# Nanobody variants against an oyster C-type lectin domain protein

The target was a C-type lectin domain-containing protein from oysters (Ostreidae), and its sequence may represent just one domain. The binder was a 112-residue nanobody (VHH).

Target sequence: MFSVNKNQRKCLCCPDLTGSDITDPEWESFIPPACATGYATYNYTDIQICLKYVSVPASYPEAAELCEAEGGDLIRLDSQLKHDIMTDYLVPIANGSTIDVWIQGEKYAGGYIFHDGSPFPTDFGTGTFCPVELNSDPNEIRFRAHGSTTFKCWDRAQHHLYSYLCEYYRRFTI

Starting nanobody: EVQLVESGGGLVQAGGSLRLSCVASGITIRDRQMAWYRQPPGNERDWVATIRRSRTNYADSVKGRFTVSRDNAKNTLYLQMNSLEPEDTATYYCWDDVDDIWGQGTLVTVSS

Structure prediction before any mutation:
């Protein structure tokens, strides 16, 4: 995390850089760039989150591969903040219609995981974003966000076709 | 009321072809995700093919032999099945993702 003086481009966490610092290229590096073209930008504390809705339907493995080719992955909903950001982004896109988008999440023995193997959360403060037991089918079960003004996690076999949500992020270092 | 009615099943020799139809009523199938499934005798229902808008996906066992398509003017989903094998013998069902509706099925028997 870093502070930026919008009027004078000063780092509030640094010594006073008077005179020559306004034109210093190193000073300008504290201003986070926009996300890549086609991605919405969400700036938070020490991280920038970039989201892209892709309306062209794909199977889960294809969608994940396409997000990875752009340097990211399917959106990882590992906190209430991430869920709130996704909702804010998707509500205008849904525009009153019900939509479905692939999100990161896979069934394994004993529960559900993200692509890196860490546990998929079963509860985001409101209890039931993604139920613990969505389906007893084989290891083909994946997750999608379903909704219009609020979104819930729903399951579906990975071979079906949905729009999807890519995410990447960058951390700021000073 | 949403209904899906399959037809076009029958007896065919190995190496032959059939085209299945699924006529929808009560919904417009344009842009909907729809799929074909099949249930071999004594076995569980298996996924065959999915279509949504202009995109398609196929089970590995049927890739290159089966083609899913639709005719929006006739509100009809098709499954073109070529190079049929005895292992393709099954009751074929069409399925609508949005309403989770199944047809009653059409039997395909492939003789050796």
């Amino acid at each position: 995390m870093f502070s930026v003086n919008k009027n004078q481009r000063k780092c509030l966490c640094c010594p006073d850089l008077t005179g020559s610092d306004i034109t210093d290229p190193e000073w300008e590096s504290f201003i986070p760039p926009a996300c890549a073209t086609g991605y919405a930008t969400y700036n938070y504390t020490d991280i920038q989150i970039c989201l892209k809705y892709v309306s062209v339907p794909a199977s889960y493995p294809e969608a994940a591969e396409l997000c990875e080719a752009e340097g990211g992955d399917l959106i990882r909903l590992d906190s209430q903040l991430k869920h709130d950001i996704m909702t804010d982004y998707l509500v205008p896109i849904a525009n009153g219609s019900t939509i479905d988008v692939w999100i990161q999440g896979e069934k394994y023995a004993g529960g559900y995981i993200f692509h890196d193997g860490s546990p998929f959360p079963t509860d985001f403060g409101t209890g039931t974003f993604c139920p613990v037991e969505l389906n007893s089918d084989p290891n083909e079960i994946r997750f999608r966000a379903h909704g219009s003004t609020t979104f819930k996690c729903w399951d579906r076999a990975q071979h079906h076709l949905y729009s999807y949500l890519c995410e990447y992020y960058r951390r700021f270092t000073i | 009321e949403v209904q899906l009615v399959e037809s076009g099943g029958g007896l065919v020799q190995a190496g032959g072809s059939l085209r299945l139809s699924c006529v929808a009523s009560g919904i417009t199938i344009r842009d909907r995700q729809m799929a074909w499934y099949r249930q071999p005798p004594g076995n569980e229902r298996d996924w065959v093919a999915t279509i949504r808008r202009s995109r398609t996906n196929y089970a590995d066992s049927v890739k290159g032999r089966f083609t899913v398509s639709r005719d929006n003017a006739k509100n009809t989903l098709y499954l073109q099945m070529n190079s049929l094998e005895p292992e393709d013998t099954a009751t074929y069902y069409c399925w609508d993702d949005v309403d989770d509706i199944w047809g009653q099925g059409t039997l395909v028997t492939v003789s050796s």

The site on the target comprised two loop stretches, Ser55 to Ser59 and His159 to Ser163, along with Glu62 in a helix and Arg144 and Arg156 in strands. Numbering is sequential along each chain and follows no antibody scheme.

Structures and outcomes alike were computed, not measured, so differences in binding reflect how each variant's predicted interface scored. Every change was made to the nanobody, building on the best design so far.

## Aspartate 97 to glycine

Asp97, in CDR3, formed a salt bridge with the target's Arg156 and a hydrogen bond with its Tyr162. The glycine variant scored far below the starting design, and no reliable binding pose emerged. Glycine has no side chain to make either interaction, which probably cost the loop an anchor.

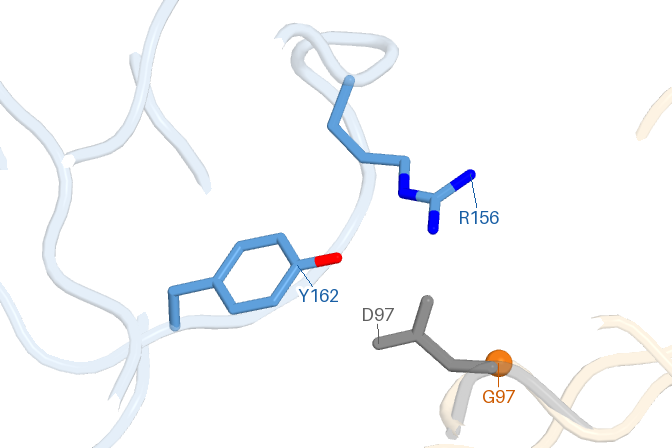
Aspartate 97 to glycine, laid onto the earlier pose near the target's Arg156 and Tyr162, with the old side chain gray, the new residue orange and target residues blue. Throughout, dashed lines are the polar contacts of just the one model drawn; the text counts only contacts that most of the models share.

## Threonine 56 to valine

Thr56, in CDR2, only grazed the target's Leu161. With valine, the design scored about level with the start, and the change was not kept. Val56 made no consistent target contact, while the nanobody's Arg55 came to rest against Leu161. Threonine's hydroxyl apparently contributed little here.

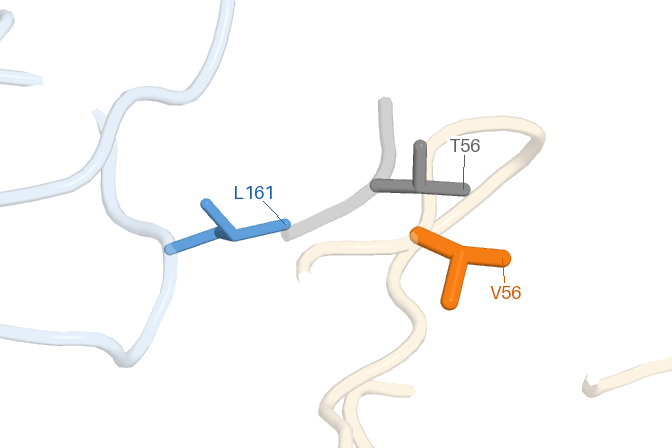
Threonine 56 to valine, with the target's Leu161.

## Alanine 35 to serine

Ala35, in CDR1, lay just within reach of the target's His160. Serine scored far below the starting design and left the placement of the nanobody uncertain. So light a contact hardly explains the result, although this spot may have had little tolerance for anything beyond a methyl group.

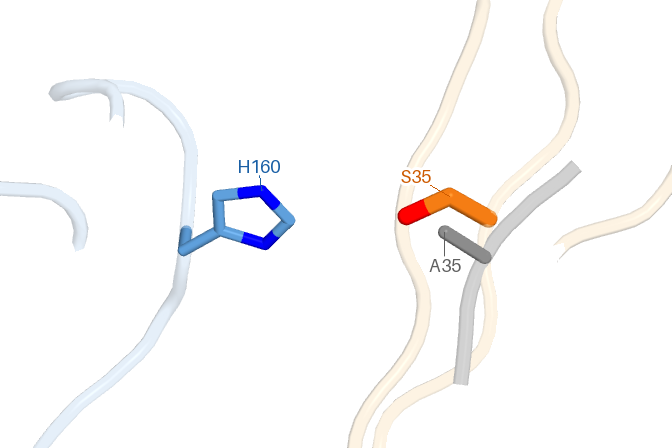
Alanine 35 to serine, beside the target's His160.

## Glutamine 33 to alanine

Gln33, in CDR1, packed against the target's His160 and Leu161 and hydrogen-bonded to the Leu161 backbone. The alanine variant scored far below the start, with no dependable model of the complex. Alanine lacks both the reach and the amide of glutamine, so it probably gave up the packing and the bond together.

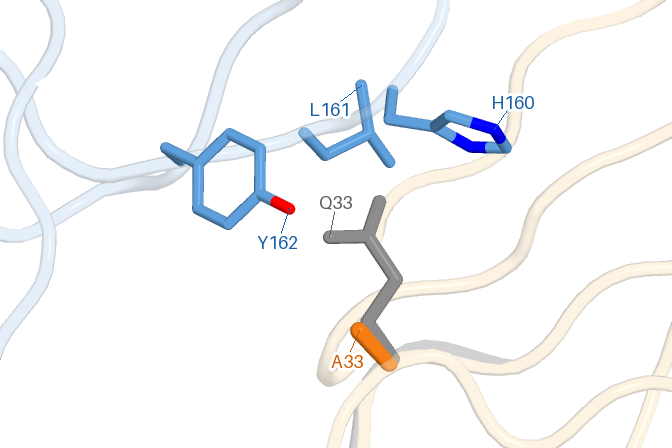
Glutamine 33 to alanine, laid onto the earlier pose with the target's His160, Leu161 and Tyr162.

## Threonine 50 to glycine

Thr50, in CDR2, hydrogen-bonded to the target's His160 and leaned on its Leu161. Glycine here scored far below the starting design, and the prediction settled on no clear pose. Threonine offers a hydroxyl and a methyl in a compact shape, which likely suited this pairing of polar and greasy neighbours.

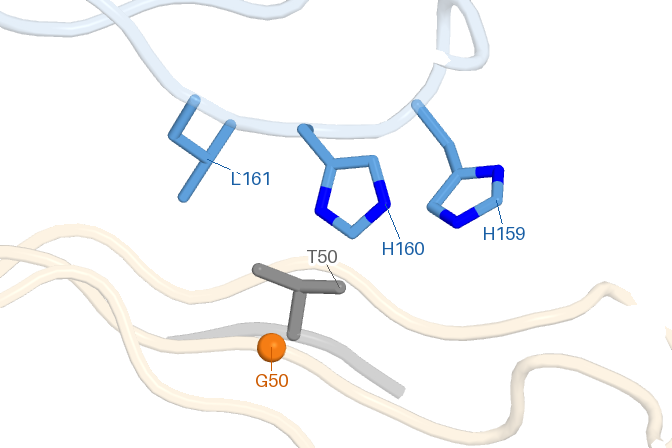
Threonine 50 to glycine, with the target's His159, His160 and Leu161.

## Arginine 52 to asparagine

Arg52, in CDR2, lay against the target's Pro57 and Leu161 and hydrogen-bonded to the Leu161 backbone. Asparagine scored above the start, making this variant the best design so far.

Asn52 kept only the packing on Leu161, which the nanobody's Arg55 now also touched. The direct contacts do not explain the gain, but a shorter, uncharged side chain may have fitted more comfortably beside the nonpolar proline and leucine.

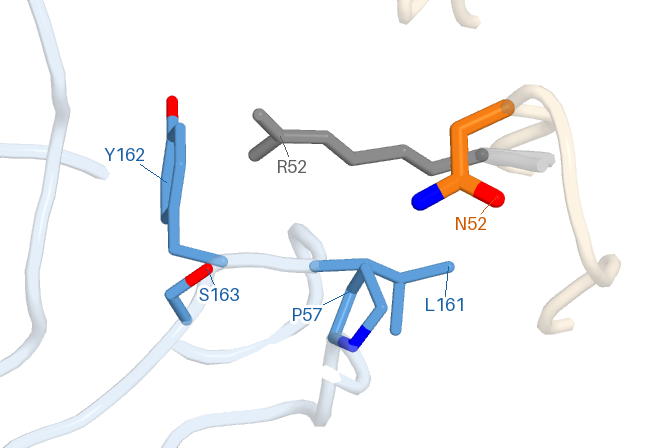
Arginine 52 to asparagine, with the target's Pro57, Leu161, Tyr162 and Ser163.

## Alanine 35 to proline

In the Asn52 design, Ala35 still only brushed the target's His160. The proline variant scored far below that design.

Pro35 packed against His160, but the nanobody's Thr50 lost its hydrogen bond and packing there, and Arg55 left Leu161. Asn52 gained contact with the target's Pro57 and a bond to the Leu161 backbone, while Arg53 gained one to the Ser55 backbone. These additions apparently could not offset the disturbance around His160, and proline may also have strained the nanobody's backbone.

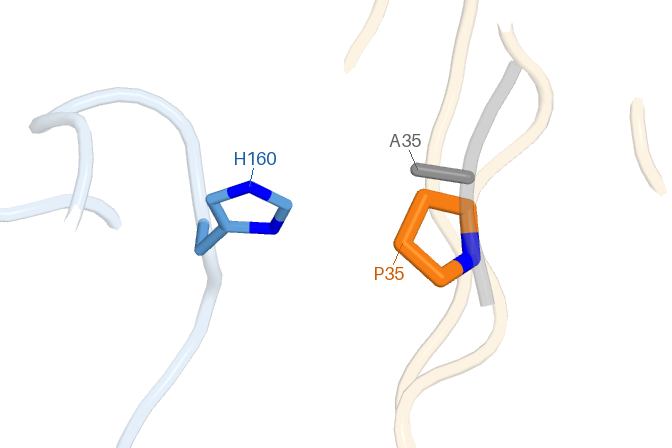
Alanine 35 to proline, beside the target's His160.

## Alanine 35 to leucine

The same alanine, at the edge of the target's His160, was changed to leucine. This scored far below the Asn52 design and yielded no trustworthy pose. With serine, proline and leucine all faring poorly, the likeliest reading was a tight space that suited alanine's small size.

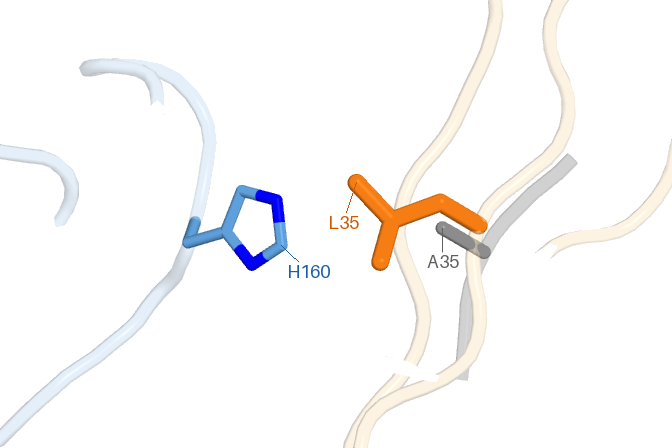
Alanine 35 to leucine, beside the target's His160.

## Asparagine 52 to valine

Asn52 rested on the target's Leu161. Valine scored above it and was carried forward into the best design so far.

Val52 packed against both Pro57 and Leu161 of the target. The nanobody's Arg53 picked up Pro57 and a hydrogen bond to the Ser55 backbone, and its Arg55 traded Leu161 for Val56. A compact hydrophobic side chain plausibly helped CDR2 settle across both target loops.

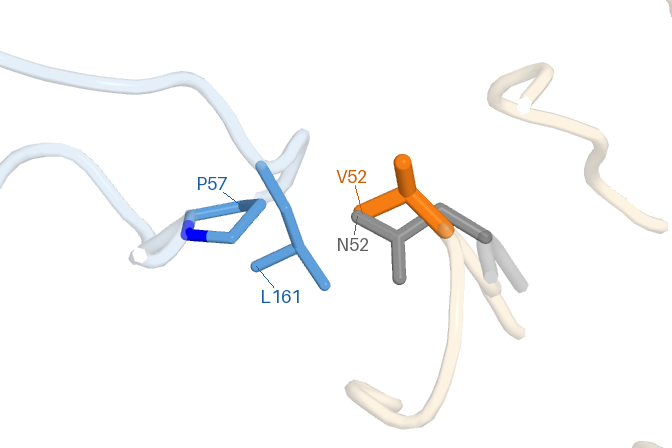
Asparagine 52 to valine, with the target's Pro57 and Leu161.

## Glutamine 33 to tyrosine, threonine 50 to phenylalanine and arginine 53 to histidine

Gln33 and Thr50 each hydrogen-bonded to the target's His160 and packed on its Leu161, with Gln33 also packing on His160 and bonding to the Leu161 backbone. Arg53, in CDR2, touched the target's Pro57 and bonded to its Ser55 backbone.

Together, the changes scored far below the Val52 design, without a convincing pose. The added aromatic rings may have crowded His160 and Leu161, but no single change could be blamed.

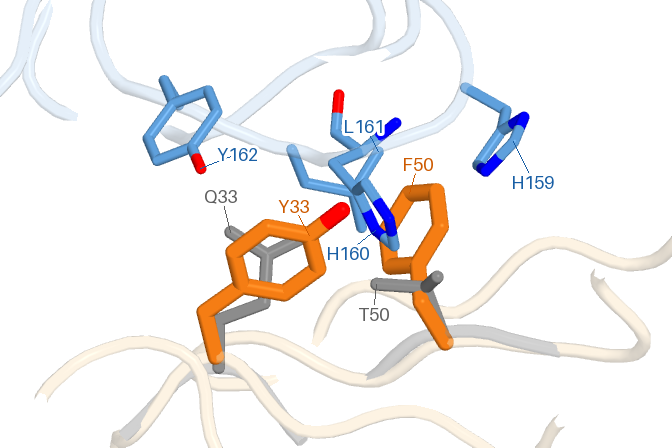
Glutamine 33 to tyrosine and threonine 50 to phenylalanine, laid onto the earlier pose with the target's His159, His160, Leu161 and Tyr162.

## Arginine 53 to lysine, arginine 55 to glutamine and asparagine 57 to glutamine

All these residues sat in CDR2. Arg53 contacted the target's Ser55 backbone and Pro57, while Arg55 packed on Val56 and Pro57 and formed a salt bridge with Glu62. Asn57 hydrogen-bonded to the target's His159 backbone and touched Leu161.

The variant scored far below the Val52 design and could not be placed reliably. Glutamine cannot form the salt bridge, and the other changes could have shifted hydrogen-bond geometry, though their separate effects remained unknown.

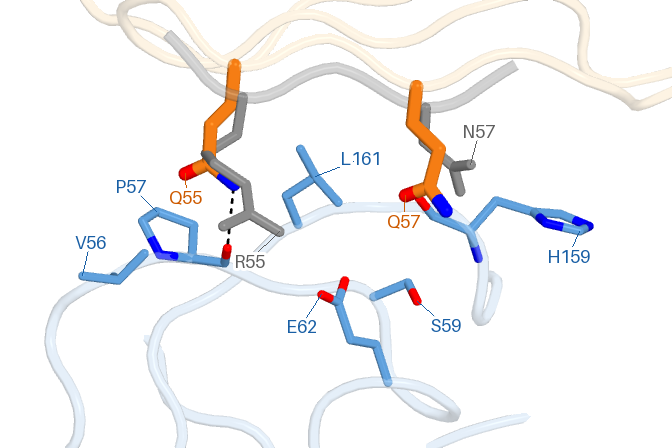
Arginine 55 to glutamine and asparagine 57 to glutamine, with the target's Val56, Pro57, Ser59, Glu62, His159 and Leu161.

## Aspartate 31 to asparagine, valine 52 to asparagine and serine 54 to glycine

Neither Asp31 in CDR1 nor Ser54 in CDR2 had a lasting target contact, whereas Val52 packed on the target's Pro57 and Leu161. This combination scored above the Val52 design and became the best design so far.

Asn52 kept valine's packing and added a hydrogen bond to the Leu161 backbone, and the nanobody's Arg53 gained one to the target's Ser163. Asn31 and Gly54 stayed clear of the target. Since asparagine had earlier scored below valine, its surroundings probably mattered, perhaps through a more flexible CDR2 turn or the removal of a negative charge. None of the changes could be credited alone.

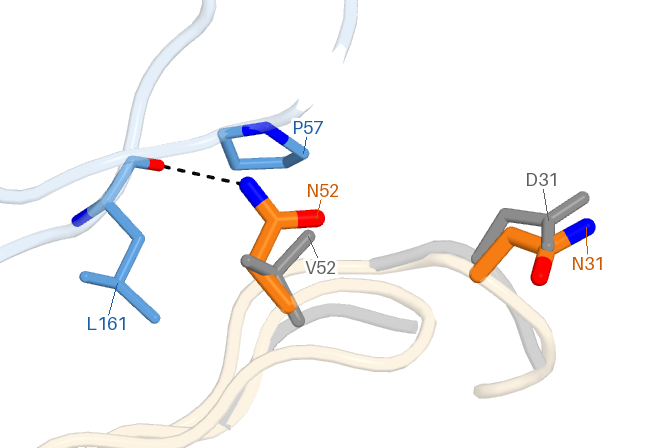
Valine 52 to asparagine and aspartate 31 to asparagine, with the target's Pro57 and Leu161.

## Asparagine 57 to histidine

The nanobody's Asn57 hydrogen-bonded to the target's His159 backbone and lay against Leu161. Histidine scored below the best design so far and was dropped. His57 preserved these contacts and added packing on His159, so the contacts left the decline unexplained.

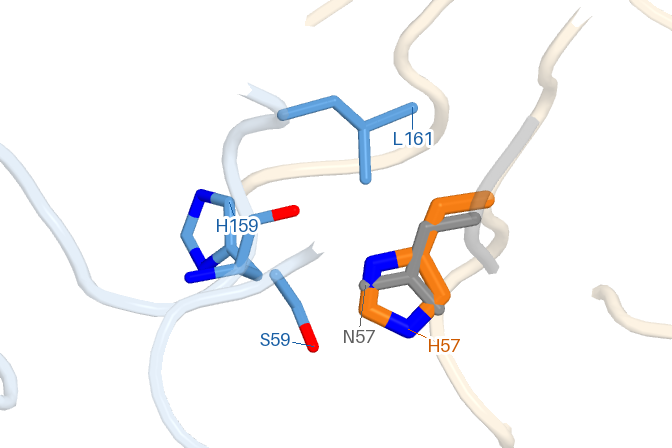
Asparagine 57 to histidine, with the target's Ser59, His159 and Leu161.

## Asparagine 52 to tyrosine, tryptophan 95 to threonine and aspartate 97 to glutamine

Asn52 touched the target's Pro57 and Leu161 and bonded to the Leu161 backbone. In CDR3, Trp95 packed on the target's Arg156 and His160, while Asp97 paired with Arg156 and both bonded to and packed on Tyr162.

The result scored far below the best design so far, with no well-defined pose. It had lost a broad aromatic surface and a negative charge near Arg156 while gaining bulk at position 52, and any of these could have contributed.

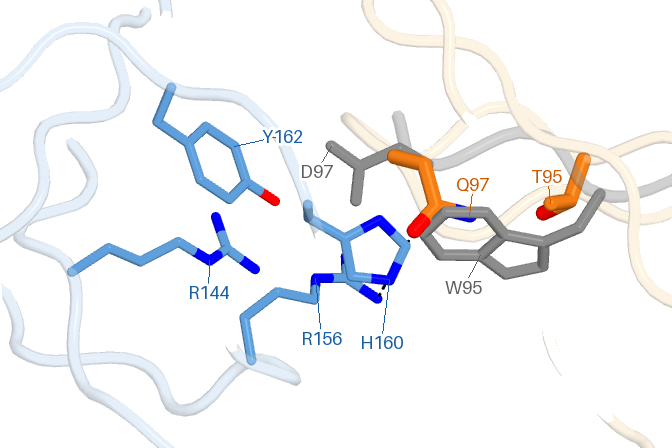
Aspartate 97 to glutamine and tryptophan 95 to threonine, with the target's Arg144, Arg156, His160 and Tyr162.

## Asparagine 52 to arginine

This change restored the starting residue where Asn52 met the target's Pro57 and Leu161, including the leucine's backbone. It scored far below the best design so far.

Arg52 retained those contacts and reached the target's Tyr162 too. Its nanobody neighbours gave ground, however: Arg53 lost its bond to Ser163, Arg55 its packing on Pro57, and Asn57 its packing on Leu161. The long side chain seemed to reach further at the expense of the rest of CDR2.

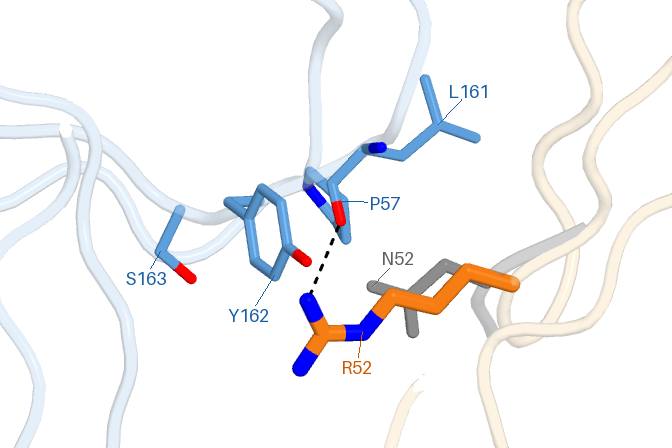
Asparagine 52 to arginine, with the target's Pro57, Leu161, Tyr162 and Ser163.

## Aspartate 97 to lysine

Asp97 held its salt bridge to the target's Arg156, plus a hydrogen bond and packing with Tyr162. Lysine scored far below the best design so far and gave no credible pose. As with glycine, the salt bridge was no longer possible, and a positive charge near Arg156 probably added repulsion.

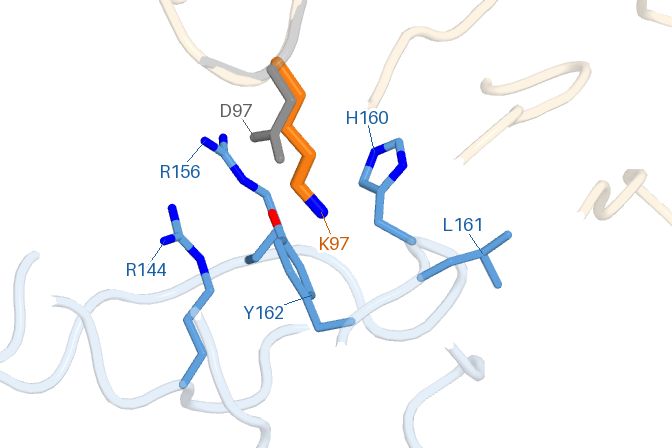
Aspartate 97 to lysine, laid onto the earlier pose with the target's Arg144, Arg156, His160, Leu161 and Tyr162.

## Aspartate 100 to glutamate

Asp100, in CDR3, made only marginal contact with the target's Arg156. Glutamate scored about the same as the best design so far and was not adopted. The longer side chain formed a salt bridge with Arg156, which may have added little because Asp97 already paired with that arginine.

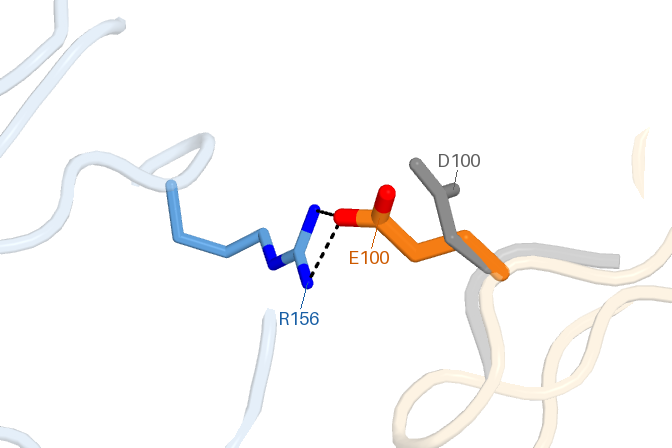
Aspartate 100 to glutamate, with the target's Arg156.

## The final design

The best design overall differed from the start by aspartate 31 to asparagine, arginine 52 to asparagine and serine 54 to glycine. It scored far above the starting nanobody, and its interface was predicted with confidence.

Final sequence: EVQLVESGGGLVQAGGSLRLSCVASGITIRNRQMAWYRQPPGNERDWVATINRGRTNYADSVKGRFTVSRDNAKNTLYLQMNSLEPEDTATYYCWDDVDDIWGQGTLVTVSS

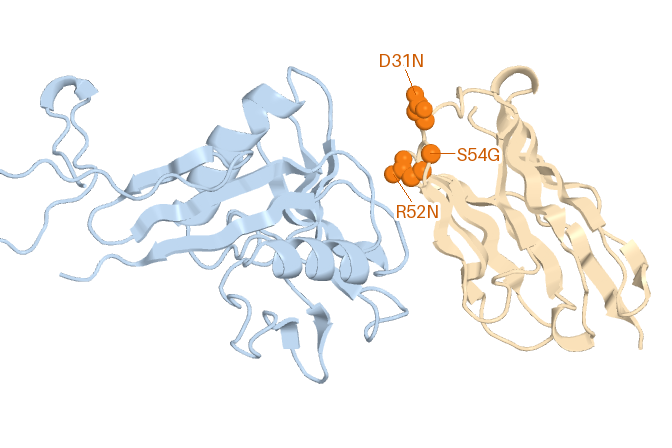
The whole final complex, with the target pale blue, the nanobody pale orange and the side chains that differ from the start as orange spheres.

## What the predictions favored

The modelled interface centred on the target's His160 and Leu161. Here the predictions favored polar side chains that could also pack, namely the nanobody's Gln33 and Thr50, with tiny Ala35 alongside. Framework Tyr37 and Trp47 contacted His160 and His159 respectively, but were never varied.

Near the target's Arg156 and Tyr162, they favored an acidic residue at nanobody position 97. Trp95 supplied aromatic packing on Arg156 and His160, though it was not tested alone.

Between the target's Pro57 and Leu161, they favored a compact, uncharged residue at nanobody position 52: valine, or asparagine when accompanied by Asn31 and Gly54. Asparagine was preferred to histidine at position 57. The nanobody's Arg53 and Arg55 supplied polar links to the target's Ser55, Ser163 and Glu62, but were changed only in combinations.

The changes to avoid were stripping the side chains at nanobody positions 33 and 50, enlarging position 35, removing or reversing the charge at 97, and putting arginine at 52. Extra contacts from one residue did not reliably improve predicted binding, particularly when its neighbours lost theirs.